# Side-chain replacements in a nanobody against glucose-6-phosphate isomerase

The target is glucose-6-phosphate isomerase from the Parcubacteria group, possibly a single domain of it.

Target sequence: MEVKTQLKNEKPDIKRSLKELRSVLYDQEWYKKAKNFIVYYVWRGVKKEGDLRYDITIIPPKMLGKEFPKTKGHKHLNNFQELITVLEGQAFYLSQWGKKNKINKIQVVKARKGDWIIMPANCDHLTINPAKKRLVMANWLSKKCKSDYSLFEKYQGAGYYYTKTGWLKNRNYAKITKLRFKKPLKSSPKNLDFLKK

Starting nanobody, numbered sequentially rather than by an antibody scheme: QVKLQESGGGLVQPGGSLRLSCASSVPLSSFYGLGWYRQAPGKQRELVAGILLRTIIKYADSVKGRFTISRDDAKNTVFLQMNSLTTEDTAVYYCNAKRLGDEGEEDYWGQGTQVTVSS

This is the structural model for those sequences.
Amino acid sequence: MEVKTQLKNEKPDIKRSLKELRSVLYDQEWYKKAKNFIVYYVWRGVKKEGDLRYDITIIPPKMLGKEFPKTKGHKHLNNFQELITVLEGQAFYLSQWGKKNKINKIQVVKARKGDWIIMPANCDHLTINPAKKRLVMANWLSKKCKSDYSLFEKYQGAGYYYTKTGWLKNRNYAKITKLRFKKPLKSSPKNLDFLKK
Amino acid sequence: QVKLQESGGGLVQPGGSLRLSCASSVPLSSFYGLGWYRQAPGKQRELVAGILLRTIIKYADSVKGRFTISRDDAKNTVFLQMNSLTTEDTAVYYCNAKRLGDEGEEDYWGQGTQVTVSS
């Protein structure tokens, strides 16, 4: 008897449209005139290891008006971390810490193919594609990880926007500290237990 | 514009082998996904093997250990090596390629090649 088998992840599991990012966009005047399109694509769980899943994200280089393409951004509930690697292109990984409209720490890791990033604990974070080519990245995270989008939705994104004229402060925050820049890891951590809780 | 052409099908005895080829009119690197599907008479088309982003390869459970998908970027060709064939592998085999174009997702199919496993 033939057993039919369906392969998971032939197509992206998540397709984030421009409309879904509306609340976090810098260039709102451009948005009013823009046609909807998919800003980034996610394949979830293309590999698995115990309680960890391996996801793939592609962010095409299509600009969001004056702003570079980005993920919507979120915080992980229960402070789950994730391990990220860049497979193609370049990425800026922004993380911020604070309370409500006050940002006490905000940092960016600039990464390229072969670099590894541990997403810091207890932060709201997002990914930016700053290049003219697509970004392809992968990440290990807990299957139990859930996302909270509320801070960025409330304050129209992170404390800074990356635009064609550079980094611009998001004036919807009452306090924003100066950006700090950190280097990525050049190899994967050998032990992934920090991703479990 | 994108054209996929399968070849290498035919009649083979149980236990035999075949190698399918799928020639692409454009570089394989333009696709995020490449795969082989099959459709037996009266059944739905099913994915047999796929490659995601050059390195993530998955197989249907029914073909694991027997079939191997591969790609040759210099020849713009995707292959399916089929070993230890059974009558249940009889189907039309289709090459599929997926990419992200300017207006979204694009999905391309070949015309298919018949594989018949019969004694």

All structures and changes in binding described here are computed, not measured.

## Trial 1. Tyr32 to Asn, Tyr59 to Arg and Gly104 to Ser

Predicted binding deteriorates sharply after replacing binder Tyr32 with Asn, Tyr59 with Arg and Gly104 with Ser. In the starting design, which is the first baseline, Tyr32 in CDR1 packs against target Trp43, while Tyr59 in CDR2 and Gly104 in CDR3 only graze target Leu7 and Tyr41, respectively. The variant has no reliable pose. Losing the aromatic contact is a plausible cause, but the replacements cannot be separated.

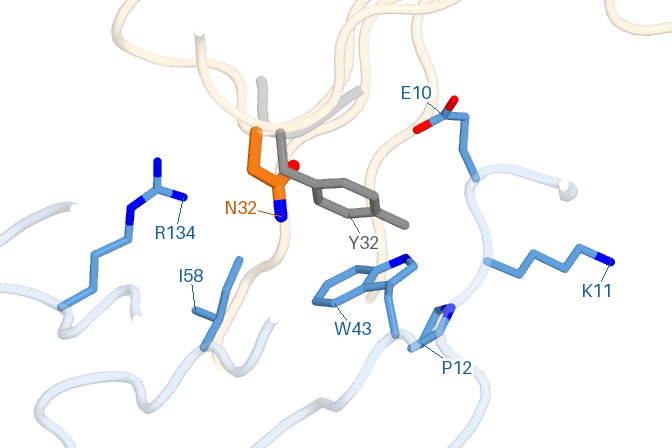
Binder Tyr32 to Asn near target Glu10, Trp43 and Ile58, with the old side chain gray, the new one orange and target residues blue. Here and below, any dashes link polar atoms that lie close in one sampled model; a bond that most other predictions lack is treated as absent in the text.

## Trial 2. Gly104 to Arg

The binder with Gly104 to Arg alone is a weaker predicted hit than the baseline. Arginine loses glycine's light touch on target Tyr41 and finds no lasting partner. Binder Gly101 and Asp102 gain backbone hydrogen bonds to target Tyr41 and Ile38, but binder Glu105 leaves target Tyr41 and binder Tyr37 leaves target Glu10. A long side chain here may rearrange CDR3 unfavorably.

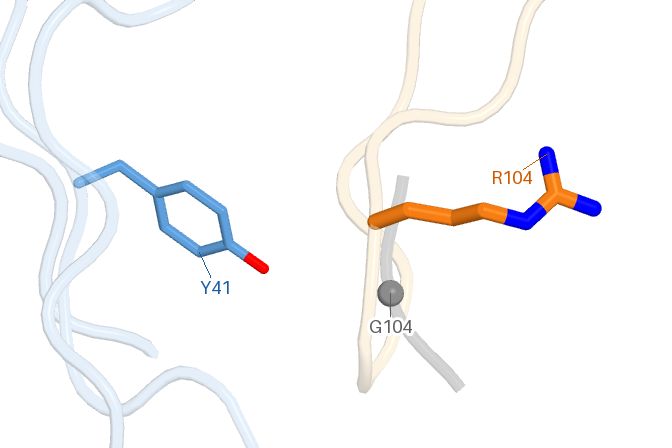
Binder Gly104 to Arg beside target Tyr41.

## Trial 3. Tyr32 to His, Leu52 to Lys and Glu105 to Asn

It would seem that Tyr32 to His, Leu52 to Lys and Glu105 to Asn together leave predicted affinity much lower. In the baseline, binder Tyr32 lies against target Trp43, Leu52 in CDR2 meets target Trp43 and Val46, and Glu105 in CDR3 rests on target Tyr41 and forms a salt bridge with target Lys15. The variant cannot be placed with confidence. It brings charge to a nonpolar patch and removes a charge pair, and either could contribute.

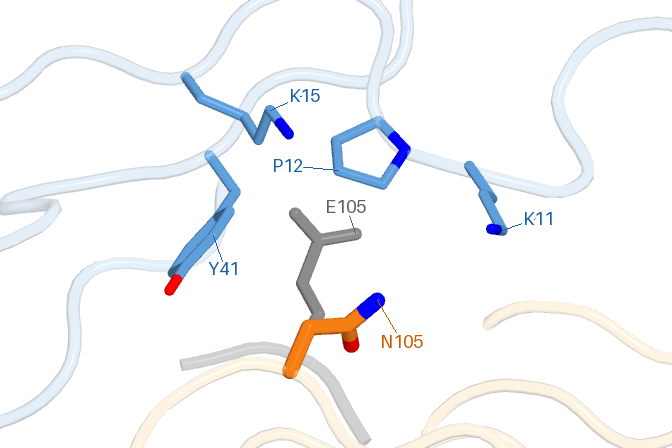
Binder Glu105 to Asn, overlaid on the baseline pose, near target Lys15 and Tyr41.

## Trial 4. Thr55 to Asp

Following Thr55 to Asp, the complex is predicted to be more stable. Neither side chain at this CDR2 position holds a steady contact with the target. The gains lie in the binder framework, where Tyr37 and Trp109 now pack against target Val3, and Arg45 against target Met1. Added negative charge might suit this lysine-rich target, but no local contact explains the result. This variant becomes the baseline.

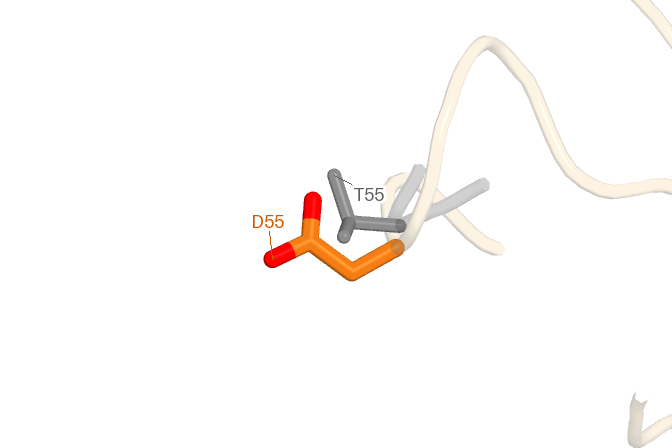
Binder Thr55 to Asp, with no target residue close enough to draw.

## Trial 5. Leu52 to Ile

Modelled binding deteriorates after Leu52 to Ile. Leucine sits against target Trp43 and Val46, whereas isoleucine, which branches closer to the backbone, meets target Asn9 instead. Binder Leu53 picks up target Trp43 but releases target Val136, and binder Tyr37 and Gln44 lose target Val3 and Lys4. In this setting, the altered shape appears to cost more packing than it recovers.

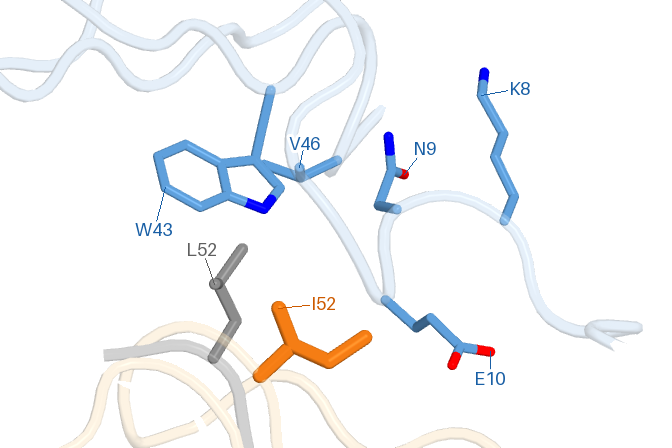
Binder Leu52 to Ile among target Asn9, Trp43 and Val46.

## Trial 6. Leu52 to Pro

The binder with Leu52 to Pro is a far weaker predicted hit than the baseline. No dependable pose remains to replace the one in which leucine meets target Trp43 and Val46. Proline restricts the backbone and lacks an amide hydrogen, so it may distort CDR2.

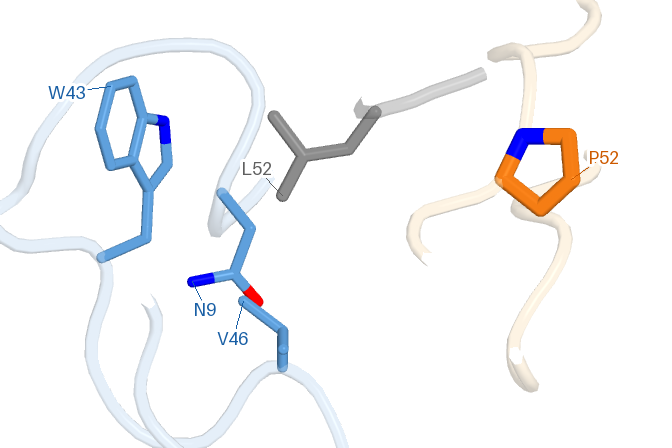
Binder Leu52 to Pro, overlaid on the baseline pose, near target Asn9, Trp43 and Val46.

## Trial 7. Phe31 to Met

Phe31 to Met seems to leave predicted affinity about where it was. This CDR1 phenylalanine has no persistent target contact, and methionine only brushes target Arg134, which may explain the tolerance. Binder framework contacts with target Met1, Val3 and Lys4 disappear without an evident penalty. The baseline keeps Phe31.

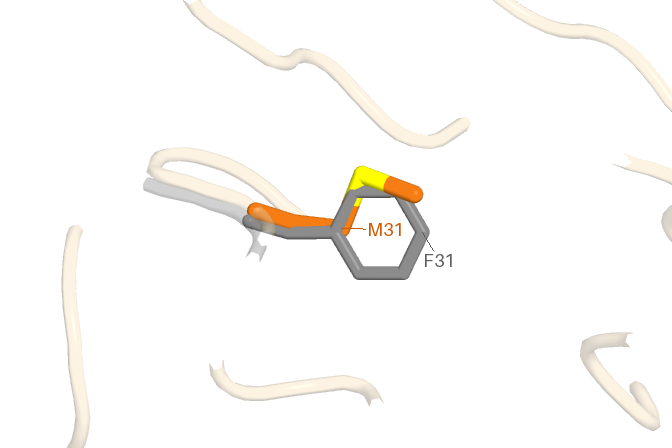
Binder Phe31 to Met, with no target residue within drawing range.

## Trial 8. Leu52 to Phe

Following Leu52 to Phe, the modelled complex is about equally stable. The ring leaves target Trp43 and Val46 for target Glu10. Binder Leu53 and Leu100 take up packing on Trp43, and binder Gly101 gains a backbone hydrogen bond to target Tyr41. These gains may offset lost contacts with target Met1, Lys47 and Val136. The replacement is not carried forward.

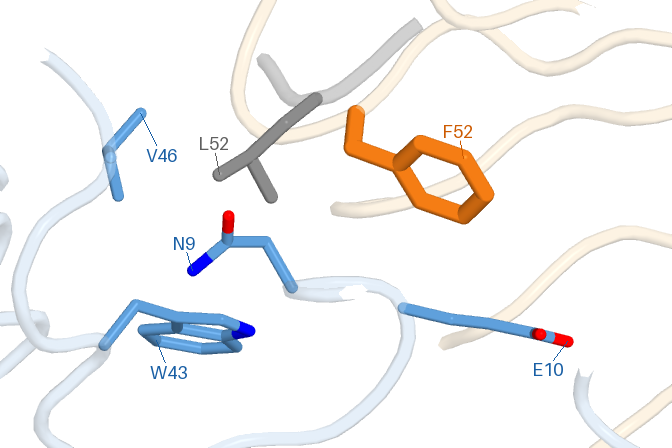
Binder Leu52 to Phe among target Glu10, Trp43 and Val46.

## Trial 9. Tyr32 to Leu

Predicted binding deteriorates greatly after Tyr32 to Leu. Leucine still reaches target Trp43, but the binder shifts and its framework loses target Met1, Val3 and Lys4. A hydrogen bond from binder Lys58 to the backbone of target Val46 is gained. This isolated replacement suggests that hydrophobicity alone is insufficient at position 32, where tyrosine's shape or hydroxyl may help set the pose.

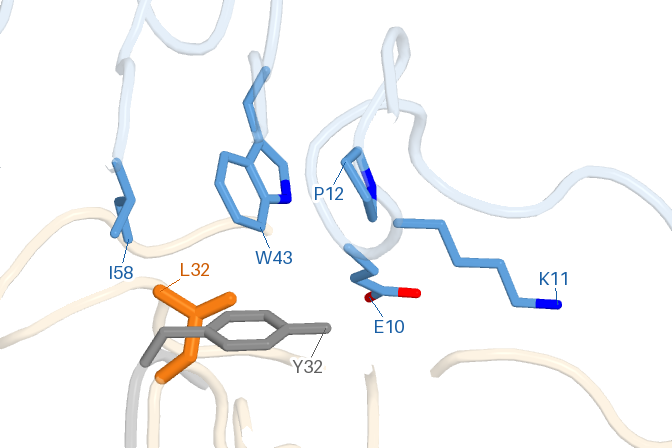
Binder Tyr32 to Leu near target Glu10, Trp43 and Ile58.

## Trial 10. Leu100 to Trp

The binder with Leu100 to Trp is a much weaker predicted hit than the baseline. This CDR3 leucine fits against target Tyr41 and Ile58, both strand residues, and with tryptophan no credible pose emerges. The larger, rigid indole probably does not fit the space.

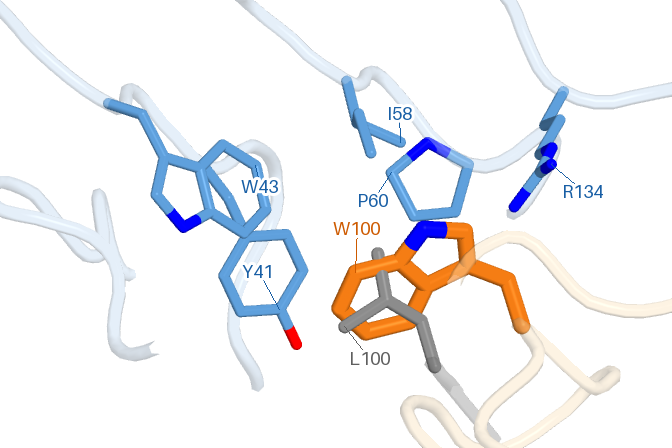
Binder Leu100 to Trp near target Tyr41, Trp43 and Ile58.

## Trial 11. Arg54 to Val

Arg54 to Val appears to leave predicted affinity higher. The CDR2 arginine has no stable partner, whereas valine packs against target Val136, a good match for a small nonpolar group. The pose shifts: the backbones of binder Ser29 and Phe31 hydrogen-bond to target Arg134, and binder Leu53 takes over target Trp43 from Leu52. Binder Arg45 and Leu47 lose target Met1 and Glu10. Removing a positive charge may also ease the approach to Arg134. The new baseline carries Val54 and Asp55.

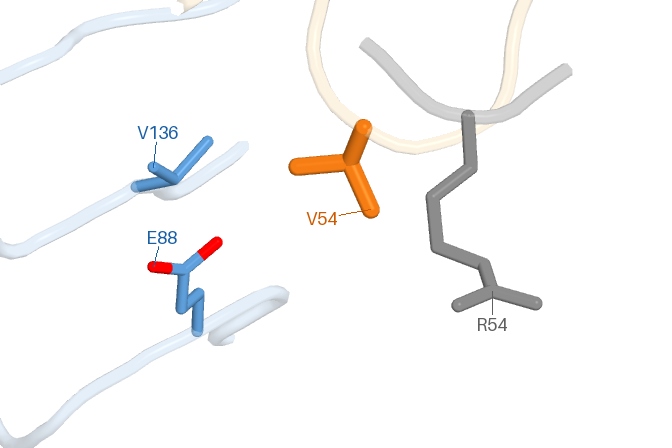
Binder Arg54 to Val beside target Glu88 and Val136.

## Trial 12. Phe31 to Asn, Leu100 to Thr and Glu105 to Asp

Following Phe31 to Asn, Leu100 to Thr and Glu105 to Asp, the complex is predicted to be far less stable. In the baseline, the binder's Phe31 backbone bonds to target Arg134, its Leu100 contacts target Tyr41, Trp43 and Ile58, and its Glu105 meets target Pro12 and pairs with target Lys15. The variant has no trustworthy pose. Threonine offers less nonpolar surface and aspartate has a shorter reach, but no single replacement can be blamed.

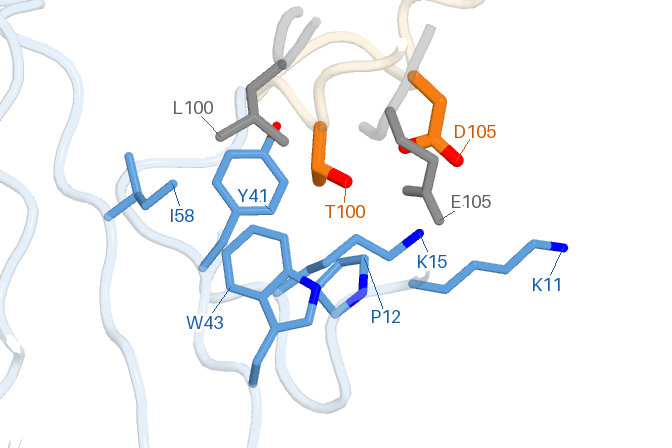
Binder Leu100 to Thr and Glu105 to Asp, overlaid on the baseline pose, near target Lys15, Tyr41, Trp43 and Ile58.

## Trial 13. Glu103 to Arg

Computed binding remains comparable after Glu103 to Arg. Both side chains only skim target Ile38, so this CDR3 position is probably peripheral enough to accept either charge. Binder Leu52 gains packing with target Leu7, and the baseline is unchanged.

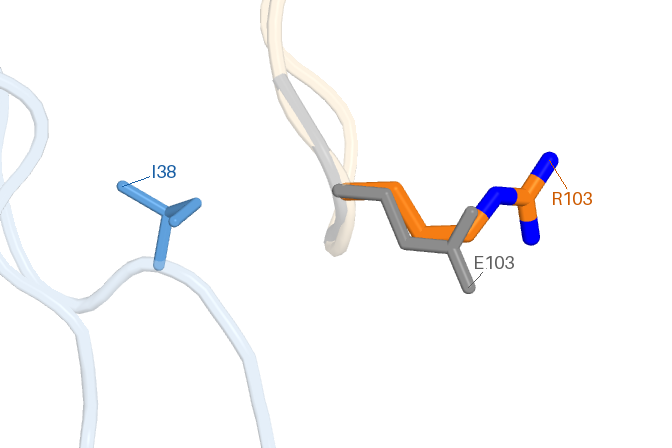
Binder Glu103 to Arg beside target Ile38.

## Trial 14. Lys58 to Arg

The binder with Lys58 to Arg is a predicted hit comparable to the baseline. This CDR2 lysine makes only marginal contact with target Lys8. Arginine, with its broad hydrogen-donating tip, packs along target Leu7 and Lys8 and bonds to the Lys8 backbone and to target Asn9. Binder Arg45 also gains a backbone hydrogen bond with target Lys4, and binder Leu52 meets target Asn9. The richer contacts bring no clear benefit, and the baseline stands.

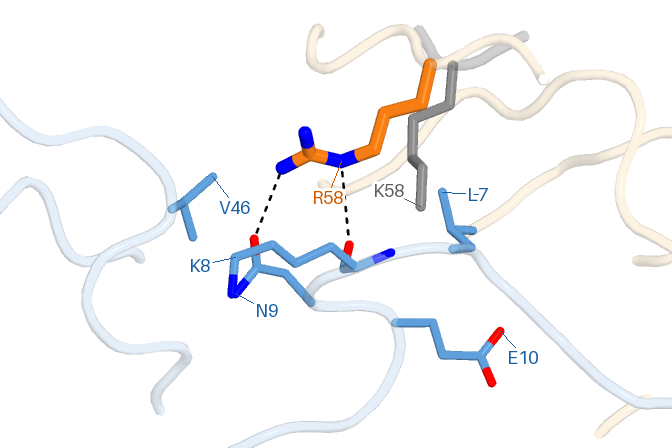
Binder Lys58 to Arg along target Leu7, Lys8 and Asn9.

## Trial 15. Leu52 to Ile, Lys58 to Arg and Glu103 to Arg

Together, Leu52 to Ile, Lys58 to Arg and Glu103 to Arg seem to leave predicted affinity higher. Binder position 52 moves from target Glu10 to target Leu7 and Asn9. Binder Arg58 repeats its contacts from trial 14, despite lying near the like charge of target Lys8, and binder Arg103 stays at the edge of target Ile38. Binder Tyr32 gains packing on target Glu10, binder Leu47 meets target Thr5, and binder Leu53 replaces binder Ile56 against target Val46.

None of these replacements helps alone, although Ile52 was tested singly only before Val54 shifted the pose. Ile52 and Arg58 may cooperate along the target's N-terminal loop. All three enter the baseline.

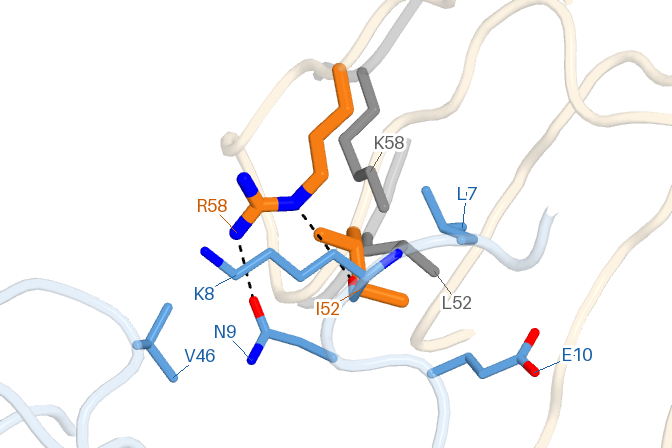
Binder Lys58 to Arg and Leu52 to Ile near target Leu7, Lys8, Asn9 and Glu10.

## Trial 16. Tyr32 to Phe, Ile56 to Asp and Gly104 to Arg

Following Tyr32 to Phe, Ile56 to Asp and Gly104 to Arg, the modelled complex is much less stable. Phenylalanine keeps the packing on target Glu10 and Trp43 but lacks the hydroxyl that bonds to the Glu10 backbone. Binder position 56, in CDR2, trades faint contact with target Val46 and Ile56 for faint contact with target Asn9. Binder Arg104 loses glycine's backbone hydrogen bond to target Tyr41 and only grazes that residue and target Lys15.

Binder Leu53 gains target Asn9, but binder Arg58 loses its hydrogen bonds and binder Glu105 leaves target Pro12. Arg104 was also unfavorable alone, though its share here is unknown. The baseline is retained.

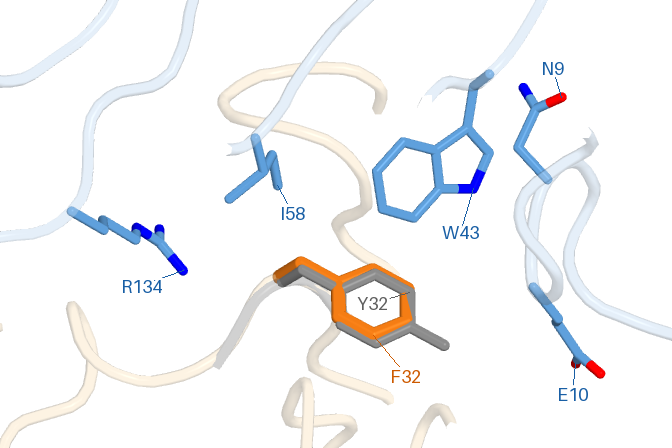
Binder Tyr32 to Phe near target Glu10 and Trp43.

## Final design

The best design comes from trial 15 and carries Ile52, Val54, Asp55, Arg58 and Arg103. It is predicted to bind far better than the starting nanobody, with a confidently modelled interface.

Final sequence: QVKLQESGGGLVQPGGSLRLSCASSVPLSSFYGLGWYRQAPGKQRELVAGIILVDIIRYADSVKGRFTISRDDAKNTVFLQMNSLTTEDTAVYYCNAKRLGDRGEEDYWGQGTQVTVSS

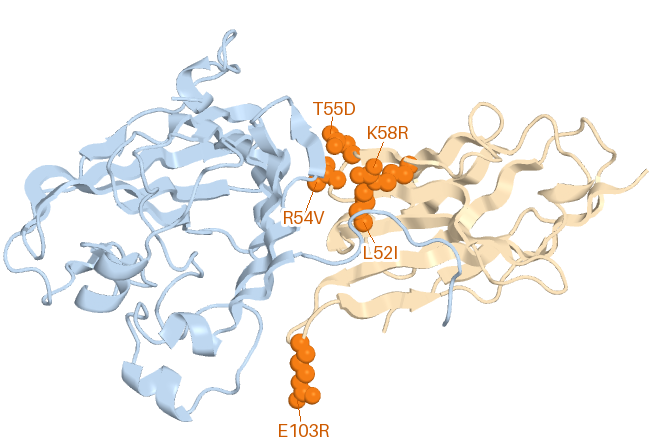
The final complex, with the target pale blue, the binder pale orange and side chains that differ from the start as orange spheres.

## What the predictions favor for this target

The predictions favor fitted nonpolar side chains over the target's strands: binder Leu100 on Tyr41, Trp43 and Ile58, binder Leu53 on Trp43, Val46 and Ile56, and binder Val54 on Glu88 and Val136. Tyrosine is preferred at binder position 32, where it both covers target Trp43 and bonds to the backbone of target Glu10.

The target's N-terminal loop is held by binder framework residues Tyr37, Gln44, Arg45, Leu47 and Trp109, together with Ile52 and Arg58. The last two are favored only in combination, in a design that also carries Arg103. In CDR3, binder Lys98, Asp102 and Glu105 complement the charges of target Glu10, Lys62 and Lys15, respectively, while binder Gly101 and Gly104 offer backbone hydrogen bonds to target Tyr41. Aspartate is favored at binder position 55 despite having no steady contact, and position 103 accepts either charge.

The predictions disfavor leucine at binder position 32, proline at 52, tryptophan at 100 and arginine at 104. Every variant that replaces Tyr32, Leu100, Gly104 or Glu105 fares worse, although the evidence for Glu105 comes only from combined replacements.